The target is a dynein light chain from a flowering plant (Magnoliopsida): MEKQVIKYHSPPDHNSPPEHLKLAAIAVNLNIRLRSADMPFALQERALRLTRSFLDSSASRRPNLTLLARSIKKEFDRCYGLAWHCVAGKSFGSFVTHSPGGFVYFSVDSYSILLFKTEVQLISSDPLPACRR

The starting binder is a nanobody: EVQLVESGGGLVKPGGSLRLSCAASGFMFSNYHVAWFRQAPGKEREFVSAINFFFEKLYVDSVKGRFTISRDNAKNSLYLQMNSLRAEDTAVYYCAAMPDNSWNPIGFSYWGQGTLVTVSS

Modelled complex:
């Protein structure tokens, strides 16, 4: 029995604002549009900041998108485990299968970035390099 | 038709106060997260403060303790009380709204035209 108008399902919490609101504000500050995601907010933020930093550091008006995609993939493999895949371009269609919590799709300036994770079985047991902050 | 209309900007001396208002119409205001952004001349837009539909508040560090965000759902209005104003607070201030269903991250989709705040001796 509802004694009042039903509010949205999220309960009140006065300790901190929702993580999605923080991420949305970060995206606006970075001039990034989030399109779709299944990924922890901290990893989404990392992807947005890495991309913005790469594009801002490029001397050319035409950044090397293959290098951008490789840089994002390598950092994510190093910090969060294998195996990440990244596509960067102005316009593309895509349809991928990804691990739970391992998907983000966003636009930066005129570019779109697709970043997703799949599960792999390692053939080598060599440890990955330590993740840097 | 969705509208966000800011008001309350003006010229104020350092250390002074202003209260900004944003009147919303054309959407269910109570179901939206709402925020203030600002843009100084020659700079990129930056986040200032937000308040979600559960009245939880977020501030950028540079305004904590000086600015207070609030909302009145009965009046479809968002407010920003700005105290202890500094020259670096000079900017056009924008009201923005984002749907409560942000697990599909559309982000802030409604924006006002802005109100100018100038902090000068």
């Amino acid at each position: 029995m509802e004694k009042q108008v039903i509010k949205y399902h999220s309960p009140p919490d006065h300790n901190s604002p929702p993580e999605h609101l923080k991420l949305a504000a970060i995206a606006v500050n970075l001039n990034i549009r989030l399109r779709s995601a299944d990924m922890p907010f901290a990893l989404q933020e990392r992807a947005l900041r890495l991309t913005r930093s790469f594009l801002d550091s490029s001397a050319s008006r035409r950044p090397n998108l293959t290098l951008l995609a490789r840089s994002i993939k390598k950092e994510f493999d190093r910090c969060y485990g294998l195996a990440w895949h990244c596509v960067a371009g102005k316009s593309f269609g895509s349809f991928v299968t990804h691990s739970p919590g391992g998907f983000v799709y966003f636009s930066v300036d005129s570019y779109s970035i697709l970043l997703f994770k799949t599960e792999v079985q390692l053939i080598s047991s060599d440890p990955l390099p330590a993740c840097r902050r | 038709e969705v509208q966000l209309v800011e008001s309350g900007g003006g010229l104020v001396k350092p250390g002074g106060s202003l209260r900004l208002s944003c009147a919303a119409s054309g959407f269910m205001f109570s179901n939206y997260h709402v925020a203030w952004f600002r843009q100084a001349p020659g700079k990129e837009r930056e986040f200032v403060s937000a308040i979600n539909f559960f009245f939880e508040k977020l501030y950028v560090d540079s305004v904590k303790g000086r600015f207070t965000i609030s909302r009145d759902n009965a009046k479809n209005s968002l407010y920003l009380q700005m105290n202890s104003l500094r020259a670096e607070d000079t900017a056009v201030y924008y009201c923005a709204a984002m749907p409560d269903n942000s697990w599909n991250p559309i982000g802030f989709s409604y924006w006002g035209q802005g109100t100018l705040v100038t902090v000068s001796s």

Numbering is sequential along each chain and follows no antibody scheme. The target site centers on a helical stretch from His20 to Asn29, preceded by the loop Asn15 to Pro18. Nearby lie the strand Leu34 to Ala37 and the helical residues Phe41 and Gln44. All structures and binding outcomes here are computed, and none has been tested by experiment. Each trial modifies the running best, initially the starting nanobody, which has no reliably modeled position on the target.

Trial 1, p.Asp100His in CDR3, reduces predicted binding. An acidic side chain gives way to an imidazole ring, but neither version can be placed with confidence, so contacts cannot explain the result. The starting design is retained.

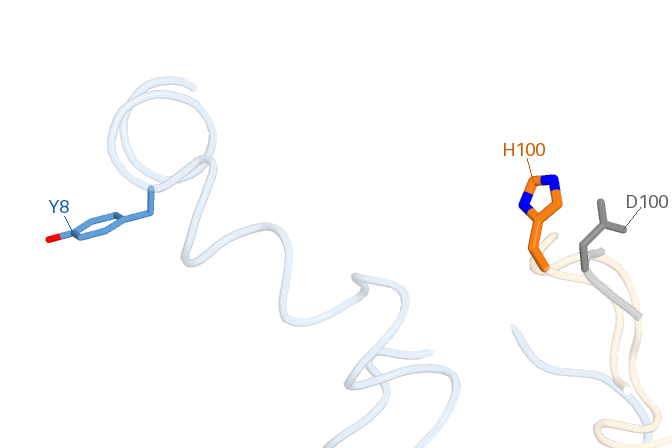
The p.Asp100His substitution, with the old side chain in gray, the new one in orange and target Tyr8 in blue. The close-ups each come from a single predicted structure, whose polar contacts are dashed; the description keeps to bonds found in a majority of the models.

Trial 2 makes p.Phe54Leu/p.Leu58Glu in CDR2, and predicted binding is reduced. The pair removes an aromatic ring and adds a negative charge. With the pose still uncertain, there is no structural explanation, and neither substitution is kept.

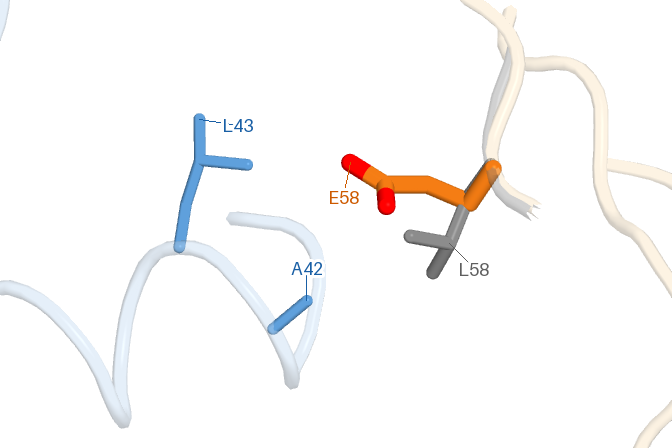
The p.Leu58Glu substitution with target Ala42 and Leu43, the old binder superimposed on the new pose.

In trial 3, p.Asn52Ser in CDR2, predicted binding is greatly improved. The nanobody now takes a defined pose, in which Ser52 only grazes target Leu21. So light a contact hardly explains the gain; more likely, the smaller side chain lets the surrounding surface settle against the target. This variant becomes the running best.

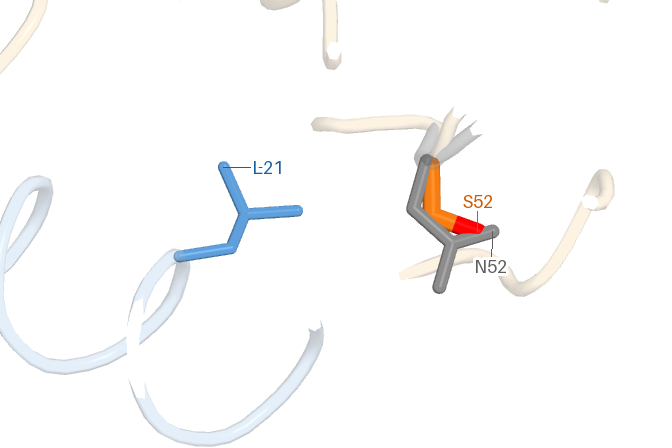
The p.Asn52Ser substitution with target Leu21, the old binder superimposed on the new pose.

Trial 4, p.Leu58Gln/p.Phe108Met, sharply reduces predicted binding. Beforehand, CDR2 Leu58 rests against target Leu21 and Lys22, and CDR3 Phe108 against target Leu21 and Ala24. Afterward, no dependable pose remains. Disturbing the nonpolar cover around Leu21 is a plausible cause, though the two effects cannot be separated. The pair is dropped.

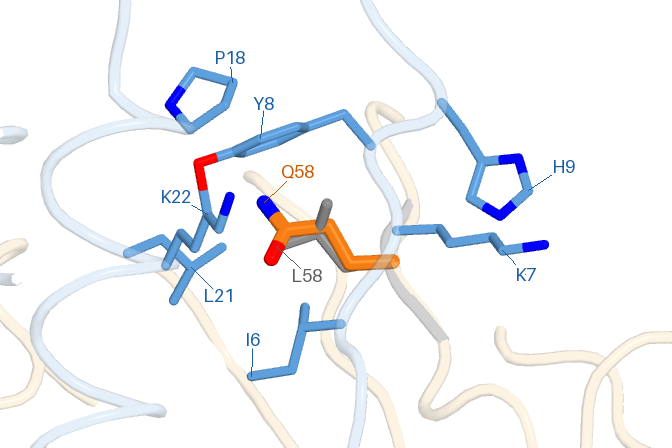
The p.Leu58Gln substitution overlaid on the earlier design's pose, with target residues including Pro18, Leu21 and Lys22.

With p.Glu56Val in CDR2, trial 5 improves predicted binding. Glu56 has no consistent partner, whereas Val56 lies against target Ser16 and Pro17. Framework Arg45 of the binder also gains contact with target Val28. A compact nonpolar group probably suits the proline ring better than a carboxylate that prefers water. Val56 is carried forward.

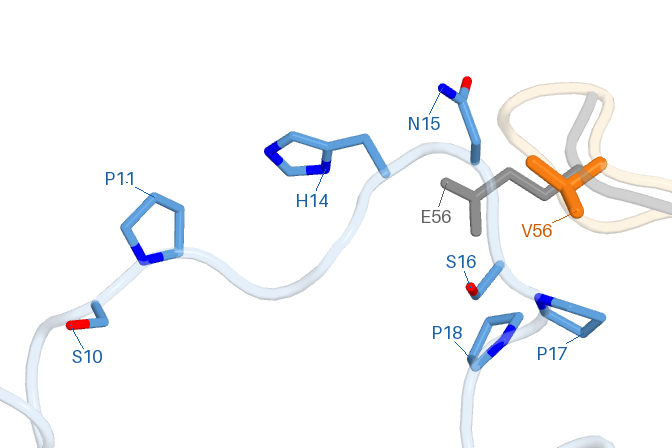
The p.Glu56Val substitution, with target residues including Asn15, Ser16, Pro17 and Pro18.

Trial 6, p.Phe54Met, leaves predicted binding essentially unchanged. Phe54 leans on target Pro18, while Met54 finds no lasting contact, and binder Ser102 now meets target His20. Either the aromatic contact contributes little or the new contact offsets its loss. The running best keeps Phe54.

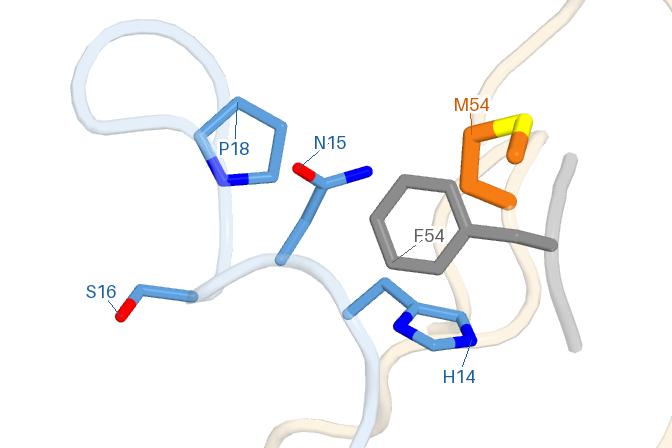
The p.Phe54Met substitution with target His14, Asn15, Ser16 and Pro18.

Trial 7 introduces p.Asp100Leu/p.Asn104His in CDR3, and predicted binding is greatly reduced. Asp100 hydrogen-bonds to target His20, but Leu100 has no stable partner. His104 just brushes target Ala37, where Asn104 makes no regular contact. The pose shifts: binder Leu58 gains target Leu21, while Ser52 and Val56 lose their hold on the target loop. Losing the hydrogen bond may contribute, but neither substitution is isolated, and both are discarded.

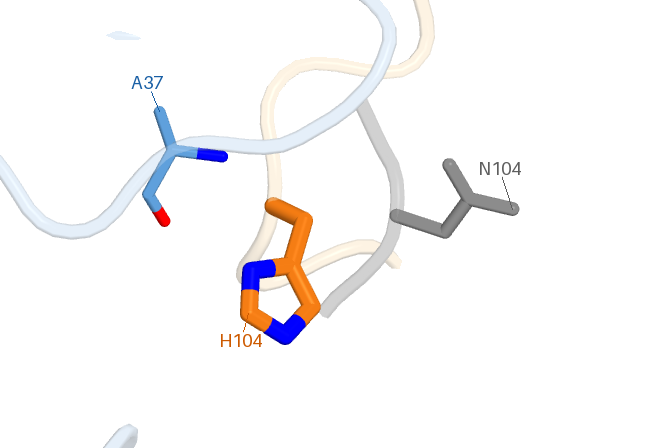
The p.Asn104His substitution with target Ala37, the old binder superimposed on the new pose.

Trial 8 introduces p.Phe54Gly/p.Asp100His, and predicted binding is improved. Gly54 gives up the contact with target Pro18, and His100 makes a backbone hydrogen bond to target His20 in place of the Asp100 bond. The nanobody repositions, bringing its His33 against target His20 and its Ile106 against target His20 and Ala24. This closer fit to the helix may explain the gain. Because p.Asp100His alone is unfavorable in trial 1, either its effect depends on context or Gly54 outweighs it. Both enter the running best.

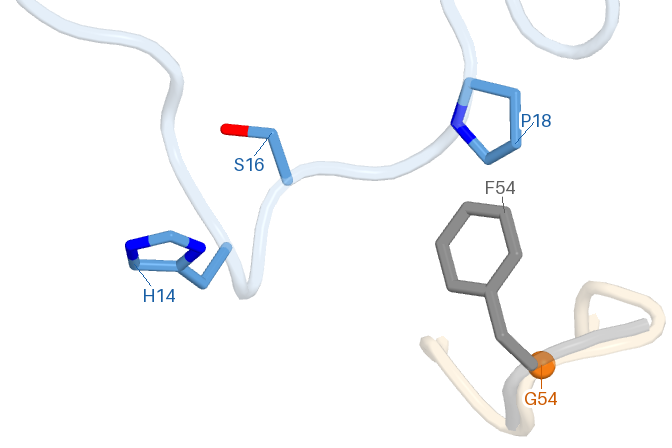
The p.Phe54Gly substitution with target His14, Ser16 and Pro18.

After p.Ile106Trp in CDR3, in trial 9, predicted binding is strongly reduced. Ile106 nestles among target His20, Ala24, Leu34 and Phe41, whereas Trp106 only skims Leu34 and Arg35. In the altered pose, binder Pro105 loses target Arg35, although Leu58 gains target Lys22. The indole appears too large for this largely hydrophobic niche between helix and strand, and Ile106 stays.

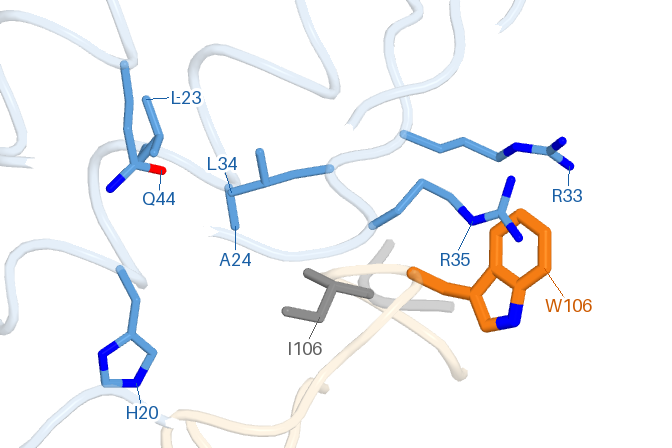
The p.Ile106Trp substitution, with target residues including His20, Ala24, Leu34 and Arg35.

Trial 10, p.His100Asn, reduces predicted binding. The backbone hydrogen bond to target His20 fades to a marginal contact. Binder Ile106 also loses target His20 and Ala24, and Arg45 loses target Val28. Even when a bond involves the backbone, the side chain may help position the loop that makes it. His100 is retained.

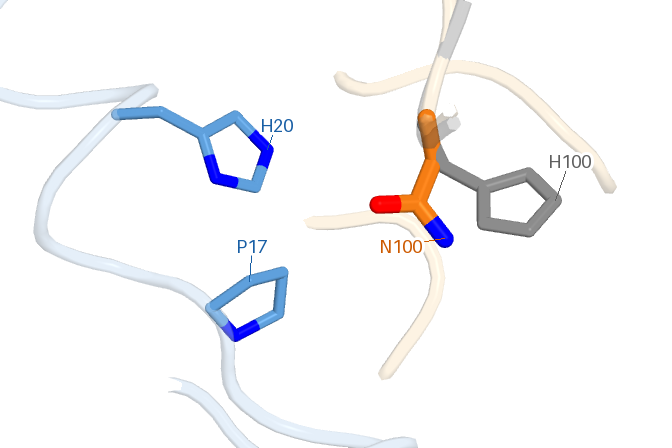
The p.His100Asn substitution with target Pro17 and His20.

For p.Pro99Ala in CDR3, trial 11, predicted binding is about the same. Pro99 only glances off target His20, and Ala99 has no persistent contact. The proline ring seems to matter little for either packing or loop shape. The running best stands.

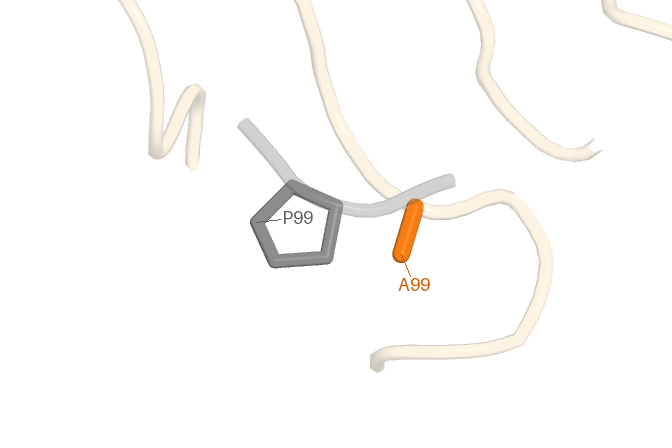
The p.Pro99Ala substitution, with no target residue near enough to be drawn.

Trial 12 combines p.His33Tyr/p.Val56Tyr and greatly reduces predicted binding. In CDR1, Tyr33 keeps the histidine's contacts with target Pro18, His20 and Leu21, including a hydrogen bond to His20. Tyr56 touches target Asn15 and Pro18, whereas Val56 spans Asn15 to Pro17. The binder moves, and its Ser52, Pro105 and Ile106 lose target Pro18, Arg35 and His20, respectively. Extra bulk at either position could be displacing the rest of the interface. Neither tyrosine is kept.

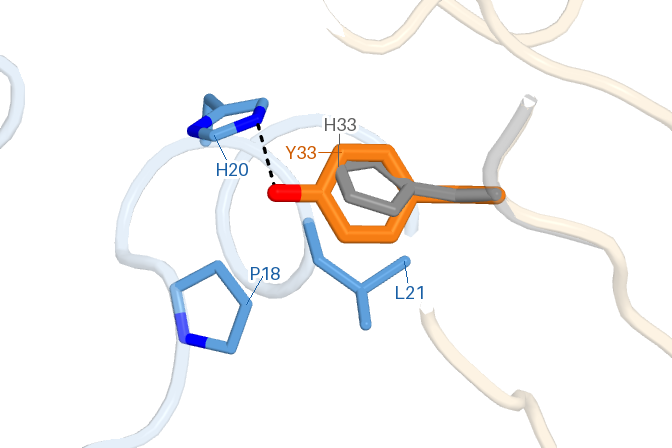
The p.His33Tyr substitution with target Pro18, His20 and Leu21, the old binder superimposed on the new pose.

In trial 13, p.His33Glu, predicted binding is reduced. Glu33 preserves a hydrogen bond to target His20 and contact with Leu21, but lacks the ring's packing against Pro18 and His20. Binder Met98 loses target His20 and Leu21, and Pro105 loses target Arg35, while Val56 gains target Pro18. A hydrogen bond alone apparently cannot replace the flat imidazole surface, so His33 remains.

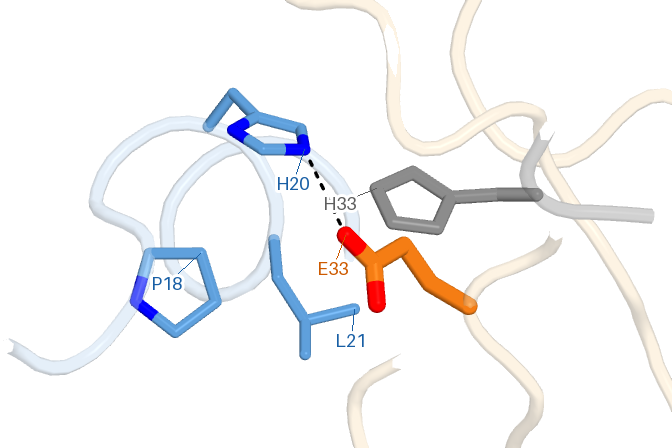
The p.His33Glu substitution with target Pro18, His20 and Leu21.

Trial 14 makes p.Ser52Met, and predicted binding is sharply reduced. Ser52 sits against target Pro18, while Met52 reaches Pro17, Pro18 and Leu21. The pose changes, however, separating binder His33 from target Pro18 and His20, and Arg45 from target Val28. Since serine outperforms both asparagine and methionine, space here is probably tight. Ser52 stays.

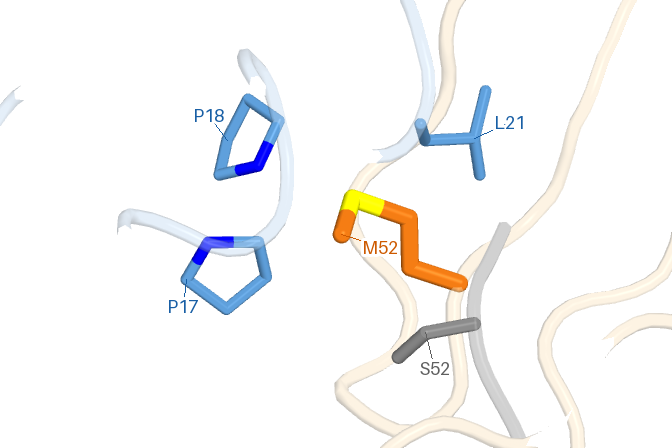
The p.Ser52Met substitution with target Pro17, Pro18 and Leu21.

Trial 15, p.Met98Asp in CDR3, greatly reduces predicted binding. Met98 lies across target His20, Leu21 and Ala24, while the variant cannot be placed reliably at all. Aspartate would likely remove hydrophobic packing and put a charge where shedding water is costly. The substitution is dropped.

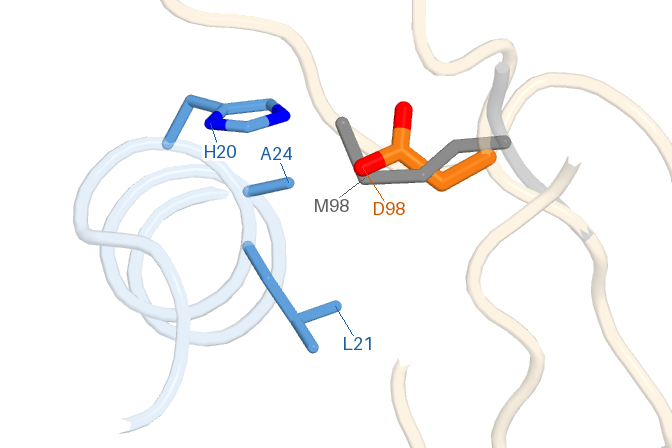
The p.Met98Asp substitution overlaid on the earlier design's pose, with target His20, Leu21 and Ala24.

With p.Ala50Leu in CDR2, trial 16 reduces predicted binding. Both side chains contact target Leu21, but with leucine present, binder His33 loses its packing against target Pro18 and His20 and its hydrogen bond to His20. The larger residue may act as a wedge. Ala50 is retained.

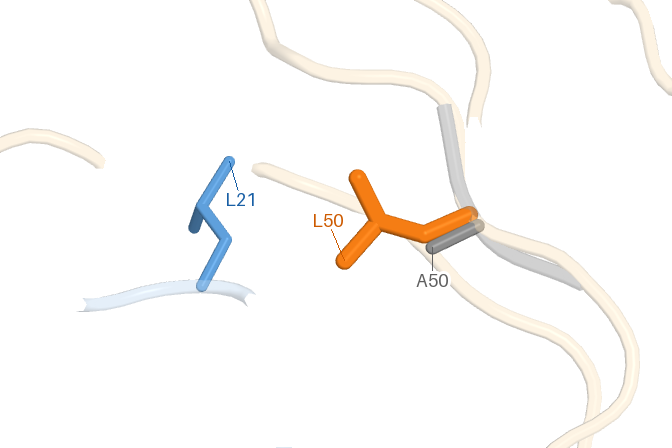
The p.Ala50Leu substitution with target Leu21.

The best design overall comes from trial 8 and carries p.Asn52Ser/p.Phe54Gly/p.Glu56Val/p.Asp100His. Its predicted binding is greatly improved over the start, and its interface is modeled with confidence.

Its sequence is: EVQLVESGGGLVKPGGSLRLSCAASGFMFSNYHVAWFRQAPGKEREFVSAISFGFVKLYVDSVKGRFTISRDNAKNSLYLQMNSLRAEDTAVYYCAAMPHNSWNPIGFSYWGQGTLVTVSS

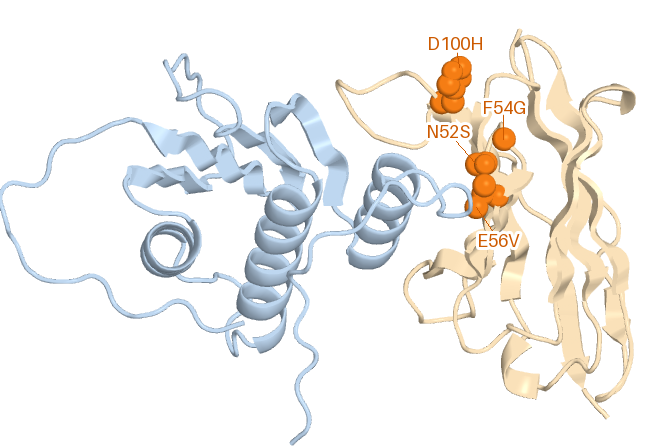
The whole final complex, with the target in pale blue, the binder in pale orange and side chains that differ from the start as orange spheres.

Against this target, the predictions favor nonpolar cover for the helix face formed by Leu21, Ala24, Ala25 and Val28. The binder supplies it through CDR3 Met98 and Phe108, while Ile106 bridges to target Leu34 and Phe41 and Pro105 meets target Arg35. Framework Phe37, Arg45, Phe47 and Trp111 extend the interface around target Ala25, Val28 and Asn29, although no trial varies them. Around target His20, the favored binder residues are His33, which both packs and hydrogen-bonds, and, in this background, His100.

In CDR2, the predictions favor small side chains at 50 and 52 and a compact hydrophobe at 56, facing target Leu21 and the proline-containing loop. Binder Leu58 also packs there, though it is only ever varied with a second substitution. Positions 54 and 99 appear more tolerant. The changes to avoid are added bulk at binder positions 50, 52 and 106, and acidic side chains at 33, 56 and 98.